The target is the minor tail protein of Omegavirus.

Target sequence: MIDRPVPQMVVVDHGTEAGIDWATCEAPLYGAINGYVRIPEGHPWHGLNYEEIYVEAPGGLTYSENGWIGFDTLHLGDYWPGMRQAGYGPPSFHDMEWDAGMVAEEARLLAQRVAEAAS

Starting antibody Fv, with heavy (HC) and light (LC) chains each numbered sequentially: VH: QVQLVQSGGGLVKPGGSLRLSCAASGFTLSENLMSWIRQAPGKGLEWVSDIAKYDDNAEYADFVKGRLTISRDNVKNSMYLHMNSLRVEDTAVYYCARLQDGFDVWGQGTLVTVSA VL: EIVMTQSPGTLSLSPGETATLSCRASQMVREILLAWYQQRRGQAPRLLIYGASIRATDTPDRFRGSGSGTDFILTISRLEPEDFAVYYCQYHHHNRITFGQGTKLEIK

This is the structural model for those sequences.
């Protein structure tokens, strides 16, 4: 049983990396996937707003609630197939075409950085 | 034809309970993120709650404080807002809406009046 | 928490004029998550613009959305009588959905 990072968002993938829980969730728009990492109680970052946490993540952190931090994948240059259905053109040569596996890898990397910050 | 039809509003005393209904036609409600949004008389739109696709997981605005509960009945293709411990400030028109590229489908609204 | 602040609160214009409605976010946001709605008196809101600039189905081309960062604009050219209504911007951020407080466009 895993608590959801965002209750209304469907969990796509999850796991534990270096003792830190991570999850990816379906964002409501464009078929995008967001990445999240749980901050354990006692960790230096627990309860902090994401603007006060200095850690690498795609486009920076944009979420800090429910004991989780996270990032989205809808920054300039990010592309998801659902954007085409919403009226955007096909991806340009310079766009990063995301998929769920790439977000999961970034979530695992973030989890490693969280674990490193505890030590 | 995509449509949301609402029912269940009315007048209730403070502390009372009410259930709002929202029935969908033309699409499967459980395959979409669905929301309740309210509007107090003469005021703006205020998000109340979402229910996730496929299951009963939900998120609520902070002012709800456990008094309002969203649910869905997939057989009836309907969702509900269960309202308890109602306060005068809960007086509003309540809309159900579907989130796609924005809230692209809205119900007609249901008035809830909480008055002594 | 991201707050969406609309200005002006009320805008008084005549048919045929151009309206410019502003929506400001309390921090940098992604324009592709911003939407605009129209609400005529006694009616439910109607989606006008999503992705800051993409017109929803049946939105007349006189409605144009623009902006990025913290500042977003809805421009309504050649105002028609039915355009005198309240307009809301809206942003979706992970677990939160936030509306601006609205701009009332009223006939002068």
């Amino acid at each position: 049983m895993i608590d959801r990072p965002v209750p209304q968002m469907v969990v796509v993938d999850h796991g534990t990396e270096a003792g830190i829980d991570w999850a990816t969730c379906e964002a409501p728009l464009y078929g995008a996937i967001n990445g999240y990492v749980r901050i354990p109680e006692g960790h230096p970052w627990h309860g902090l707003n994401y603007e006060e946490i200095y850690v690498e993540a795609p486009g920076g952190l944009t979420y800090s609630e429910n004991g989780w931090i996270g990032f989205d994948t809808l920054h300039l240059g990010d592309y998801w197939p659902g954007m085409r259905q919403a009226g955007y053109g096909p991806p340009s040569f310079h766009d990063m075409e995301w998929d769920a596996g790439m977000v999961a890898e970034e979530a695992r990397l973030l989890a490693q950085r969280v674990a490193e910050a505890a030590s | 034809q995509v449509q949301l039809v609402q029912s269940g509003g009315g007048l209730v005393k403070p502390g009372g309970s009410l259930r709002l209904s929202c029935a969908a036609s033309g699409f499967t409600l459980s395959e979409n993120l669905m929301s309740w949004i309210r509007q107090a008389p003469g005021k703006g739109l205020e998000w109340v709650s979402d229910i996730a696709k496929y299951d009963d997981n939900a998120e609520y605005a902070d002012f709800v404080k456990g008094r309002l509960t969203i649910s869905r009945d997939n057989v009836k293709n309907s969702m509900y807002l269960h309202m308890n411990s109602l306060r005068v400030e809960d007086t509003a028109v309540y809309y159900c809406a579907r989130l796609q590229d924005g809230f692209d489908v809205w119900g007609q609204g249901t008035l809830v009046t909480v008055s002594a | 928490e991201i707050v969406m602040t609309q200005s002006p609160g009320t805008l008084s214009l005549s048919p045929g004029e151009t309206a410019t409605l502003s929506c400001r976010a309390s921090q940098m946001v992604r324009e592709i998550l911003l939407a605009w709605y129209q609400q005529r008196r006694g009616q439910a809101p109607r989606l006008l613009i999503y992705g800051a600039s993409i017109r929803a189905t049946d939105t007349p081309d006189r409605f144009r959305g623009s902006g990025s960062g913290t500042d977003f604009i809805l421009t309504i050219s050649r105002l028609e009588p039915e355009d005198f209504a309240v307009y809301y911007c809206q942003y979706h951020h992970h677990n939160r959905i936030t509306f601006g407080q609205g701009t009332k466009l009223e006939i002068k």

None of these binders was made or assayed, so every structure and outcome is a computed prediction.

What happens when the starting design takes HC K53P in CDR-H2 and LC H93Y in CDR-L3?

Prediction: Predicted affinity is much lower. In the template, HC K53 forms a salt bridge with target E26, and LC H93 hydrogen-bonds to the backbone of target T62. Proline cannot keep that bridge, but the candidate has no reliable pose, and either mutation could be responsible.

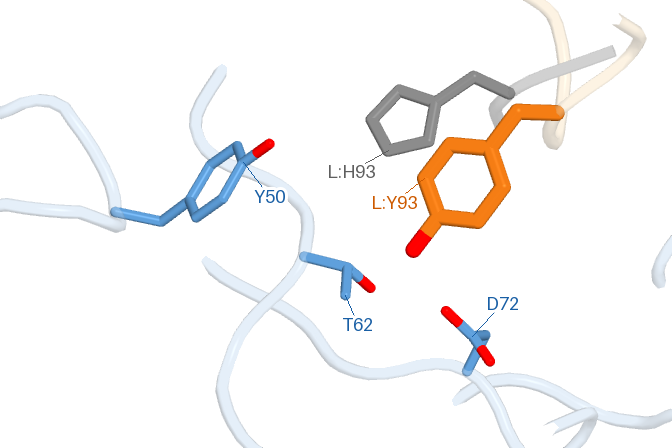
LC H93Y is overlaid on the template's pose near target Y50, T62 and D72, with the old side chain gray, the new one orange and target residues blue. Dashes in these pictures mark polar contacts in a single prediction; the text follows the consensus of the predictions, so the two can differ.

How does HC D101A, in CDR-H3, affect binding?

Prediction: It is predicted to be advantageous, and this candidate becomes the template. The aspartate lay against target A86, whereas alanine just grazes target L29. HC L33 gains packing on target P28, and LC H93 on target T62. Removing a charge beside a largely nonpolar patch may reduce the cost of shedding water.

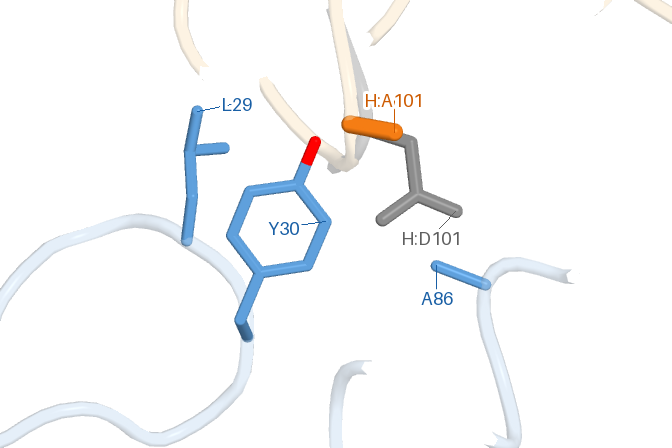
HC D101A with target L29, Y30 and A86.

Next door, what does HC G102N do?

Prediction: Predicted affinity is far lower. Glycine makes no lasting target contact, and asparagine only brushes target L29 and Y30. Nearby packing shifts, but the contacts hardly explain so large a loss. The loop may depend on glycine's flexibility or small size.

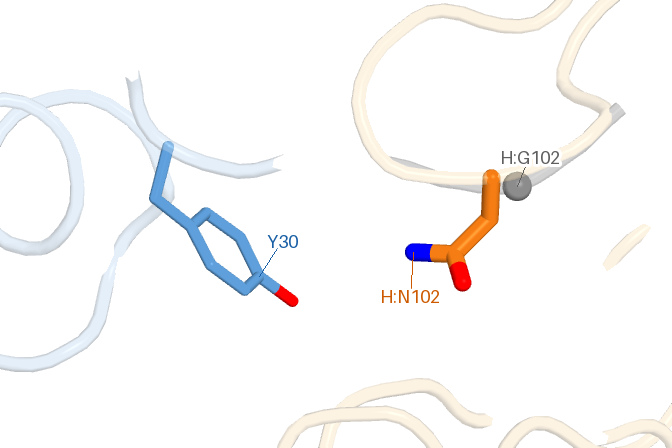
HC G102N with target Y30.

What follows from LC R96G in CDR-L3?

Prediction: The mutation is predicted to be severely damaging. Arginine forms a salt bridge with target E65, while glycine scarcely reaches target Q8. Losing the charge pair is a likely cause, perhaps compounded by a looser loop.

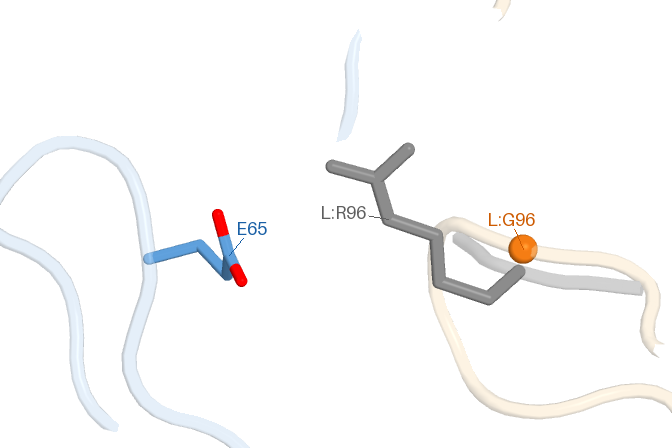
LC R96G with target E65.

How do the framework mutation LC Y50F and LC R96Q fare together?

Prediction: Predicted affinity is lower. Phenylalanine still rests on target A86 but lacks the hydroxyl that bonded to its backbone. Glutamine gives up the bridge to target E65, and LC H93 switches its hydrogen bond from target T62 to D72. Both mutations remove a polar interaction, so their costs cannot be separated.

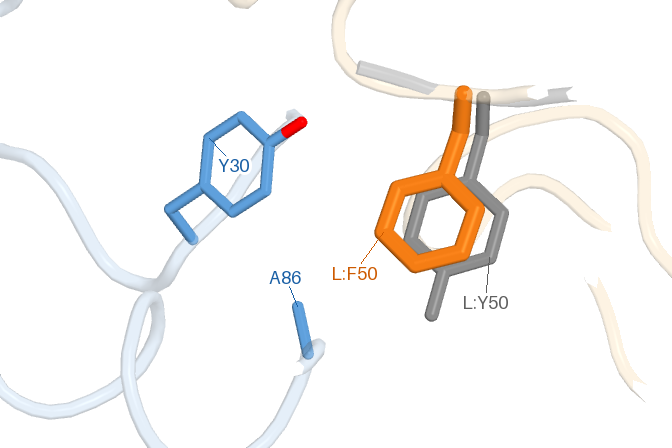
LC Y50F with target Y30 and A86.

What is the effect of LC G51I in CDR-L2?

Prediction: Predicted affinity is much lower. Isoleucine packs against target Y30, A86 and Y88, but glycine's backbone hydrogen bond to target Y88 disappears, as does the bond from LC Q27 to target Y50. A branched side chain may crowd this spot or strain the turn.

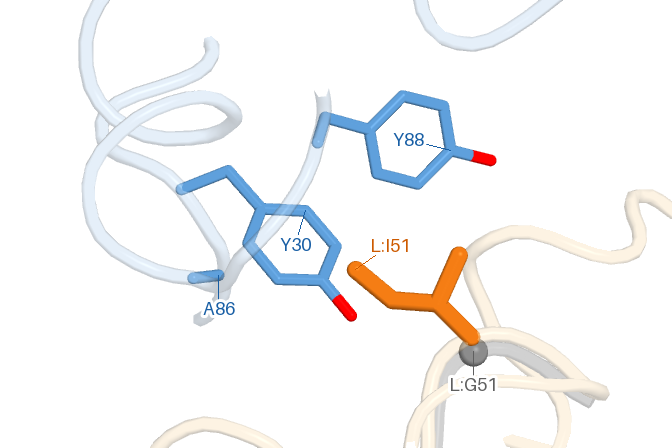
LC G51I with target Y30, A86 and Y88.

What if CDR-H2 carries both HC K53Y and HC D55P?

Prediction: The pair is predicted to be highly damaging. The original residues form salt bridges with target E26 and R4, respectively, and neither replacement is charged. Proline may also distort the loop, though the model finds no dependable pose to show this.

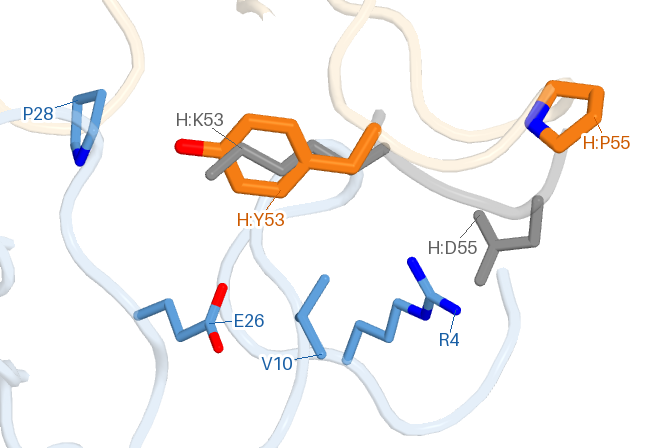
HC K53Y and D55P with target R4, V10, E26 and P28.

How does the CDR-H3 mutation HC F103Q compare with the template?

Prediction: Predicted affinity is higher, making this the new template. Neither side chain holds a steady target contact, so the benefit is probably indirect. HC A101 now packs on target Y30 and LC H94 hydrogen-bonds to target N34, while LC G51 loses its bond to target Y88.

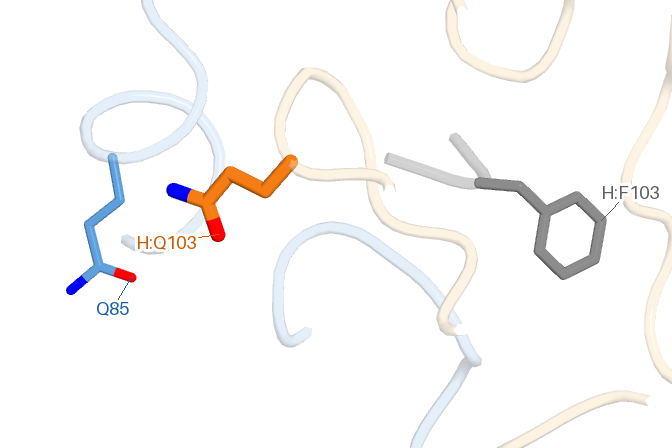
HC F103Q near target Q85, with the earlier binder overlaid on the new pose.

What does LC I54P do in CDR-L2?

Prediction: It is predicted to be tolerated, with no clear gain, so the template stays. Proline packs on target Y88 as isoleucine did, and LC Y50 also meets that ring. Either nonpolar side chain seems adequate.

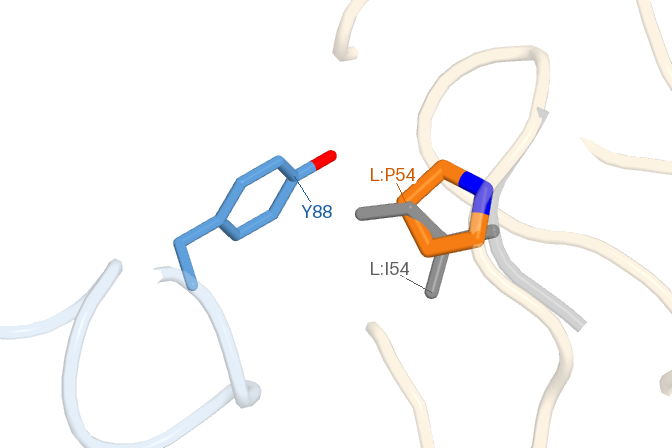
LC I54P with target Y88.

What comes of combining HC Q103H with LC R30Q in CDR-L1?

Prediction: Predicted affinity is lower. HC 103 remains without a steady contact. LC R30 formed a salt bridge with target D72 and lay against target H75, whereas glutamine only packs on target L74 and H75. The lost bridge is a plausible cause, but histidine could contribute indirectly.

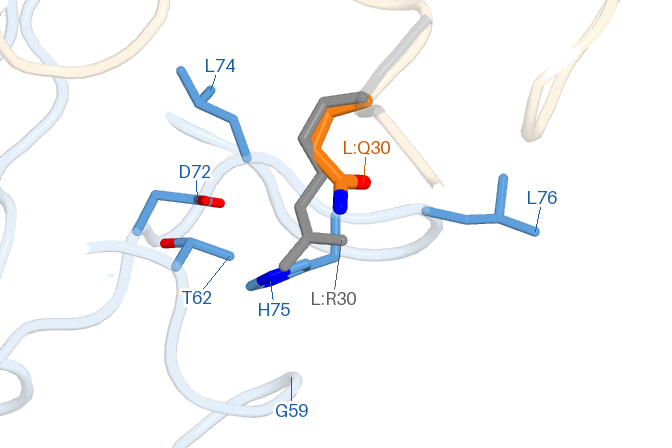
LC R30Q with target G59, T62, D72, L74, H75 and L76.

Does LC I32M, in CDR-L1, change anything?

Prediction: Predicted affinity is about the same, and isoleucine is retained. Methionine keeps the backbone hydrogen bond to target Y30 and the packing on target Y30, L74, M83 and Y88. A flexible nonpolar chain of similar size appears to suit this greasy pocket equally well.

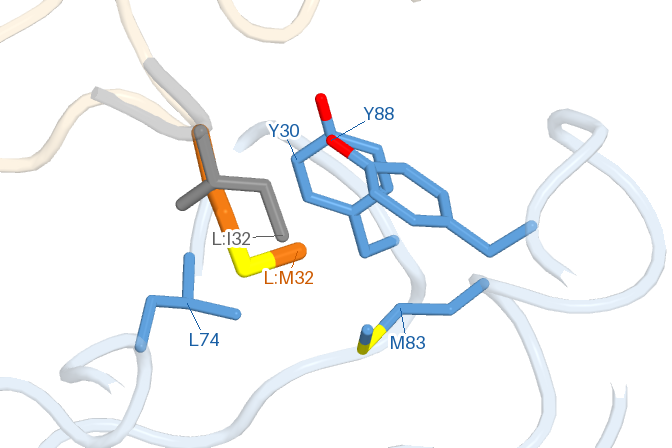
LC I32M with target Y30, L74, M83 and Y88.

And HC E59I, in CDR-H2?

Prediction: The mutation is predicted to be neutral and is not carried forward. Both residues pack on target P7 and Q8. Isoleucine removes a negative charge close to target E65, which suggests that this repulsion costs little.

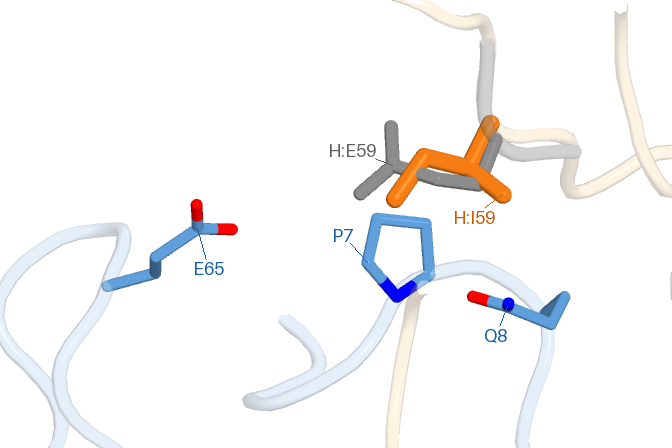
HC E59I with target P7, Q8 and E65.

How does the interface respond to LC L33Y in CDR-L1?

Prediction: Predicted affinity is far lower. Leucine nestles against target L29, Y30 and L74. A larger ring with a polar tip may not fit there, although no trustworthy pose is available to confirm it.

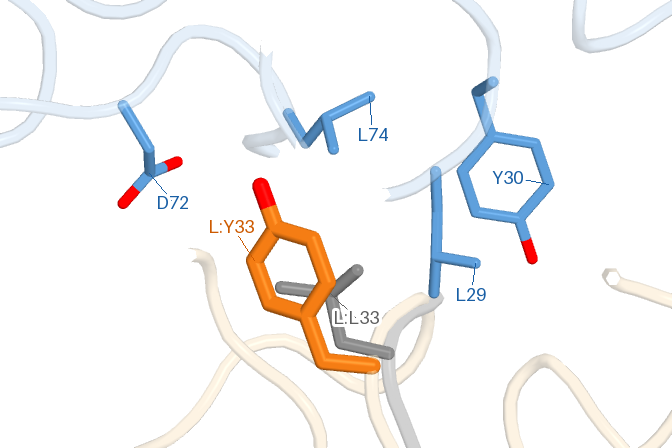
LC L33Y overlaid on the template's pose, with target L29, Y30, D72 and L74.

What about LC N95E in CDR-L3?

Prediction: It is predicted to be damaging. Asparagine hydrogen-bonds to target E65 and packs on target Y63. Glutamate keeps the backbone bond to target Q8 but loses both those contacts, lying instead against target Q8, M9 and P28. It probably turns away from the like charge of target E65.

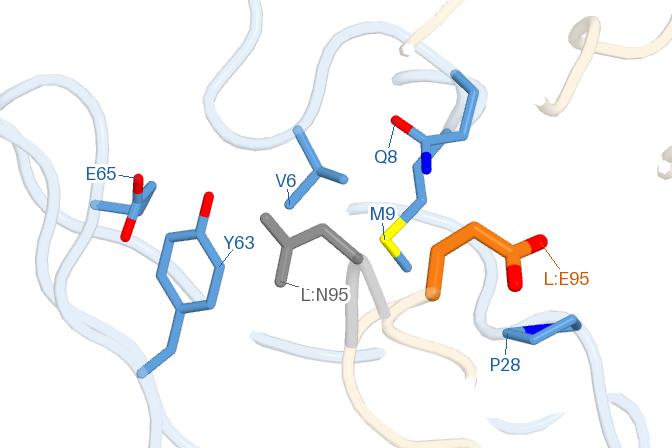
LC N95E with target V6, Q8, M9, P28, Y63 and E65.

What results from pairing LC I32F with LC G51S?

Prediction: Predicted affinity is lower. Phenylalanine keeps isoleucine's contacts, and serine hydrogen-bonds to target Y88, which glycine now only skims. However, LC L33 loses its packing on target Y30. Extra bulk at either position may crowd the pocket.

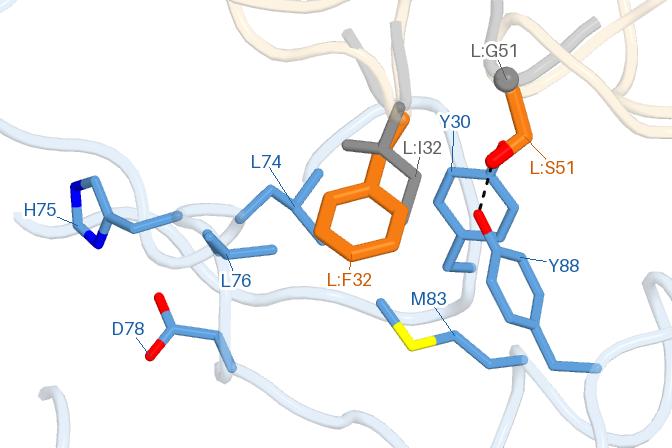
LC I32F and G51S with target Y30, L74, M83 and Y88.

How does a candidate with HC L33Q in CDR-H1 and LC I54K perform?

Prediction: Predicted affinity is higher, and both mutations are kept. Glutamine stays against target Q8 but loses leucine's contact with target P28. Lysine still packs on target Y88, and its long, amine-tipped chain adds packing on target G87 and a hydrogen bond to that residue's backbone. This may help, but neither mutation is tried alone.

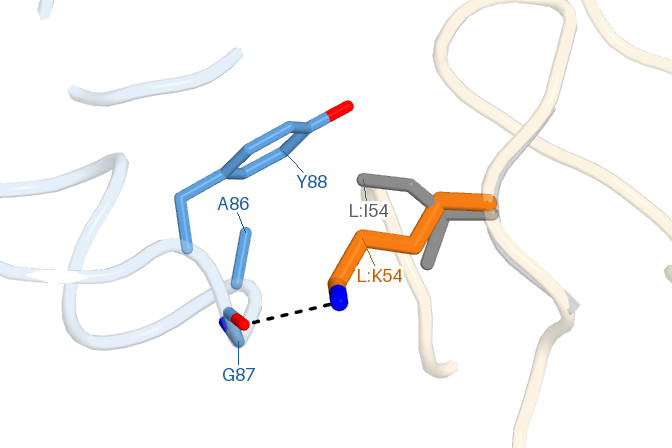
LC I54K with target A86, G87 and Y88.

That candidate is the best overall. It carries HC L33Q, HC D101A, HC F103Q and LC I54K, and has a confidently modelled interface and much higher predicted affinity than the start.

Final sequence: VH: QVQLVQSGGGLVKPGGSLRLSCAASGFTLSENQMSWIRQAPGKGLEWVSDIAKYDDNAEYADFVKGRLTISRDNVKNSMYLHMNSLRVEDTAVYYCARLQAGQDVWGQGTLVTVSA VL: EIVMTQSPGTLSLSPGETATLSCRASQMVREILLAWYQQRRGQAPRLLIYGASKRATDTPDRFRGSGSGTDFILTISRLEPEDFAVYYCQYHHHNRITFGQGTKLEIK

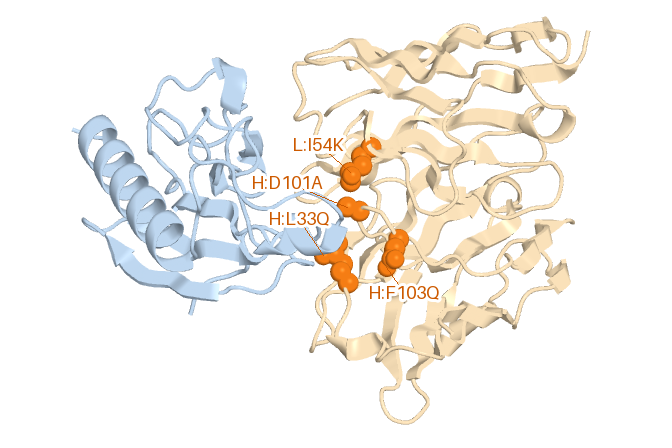
The final complex, with the target pale blue, the binder pale orange and the mutated side chains as orange spheres.

The predictions favor medium-sized nonpolar side chains against target L29, Y30, L74, M83 and Y88: leucine at LC 33 and isoleucine or methionine at LC 32. Beside them, they favor alanine over aspartate at HC 101, glycine at HC 102 and LC 51, and glutamine over phenylalanine at HC 103.

They also favor complementary polar partners, most clearly LC R96 and N95 for target E65. Support comes only from paired mutations for HC K53 with target E26, HC D55 with target R4, LC R30 with target D72, LC Y50 and K54 with the backbone of target A86 and G87, and HC Q33 with target Q8. The changes to avoid are added bulk at LC 33, LC 51 or HC 102, an acid at LC 95, and the loss of these salt bridges.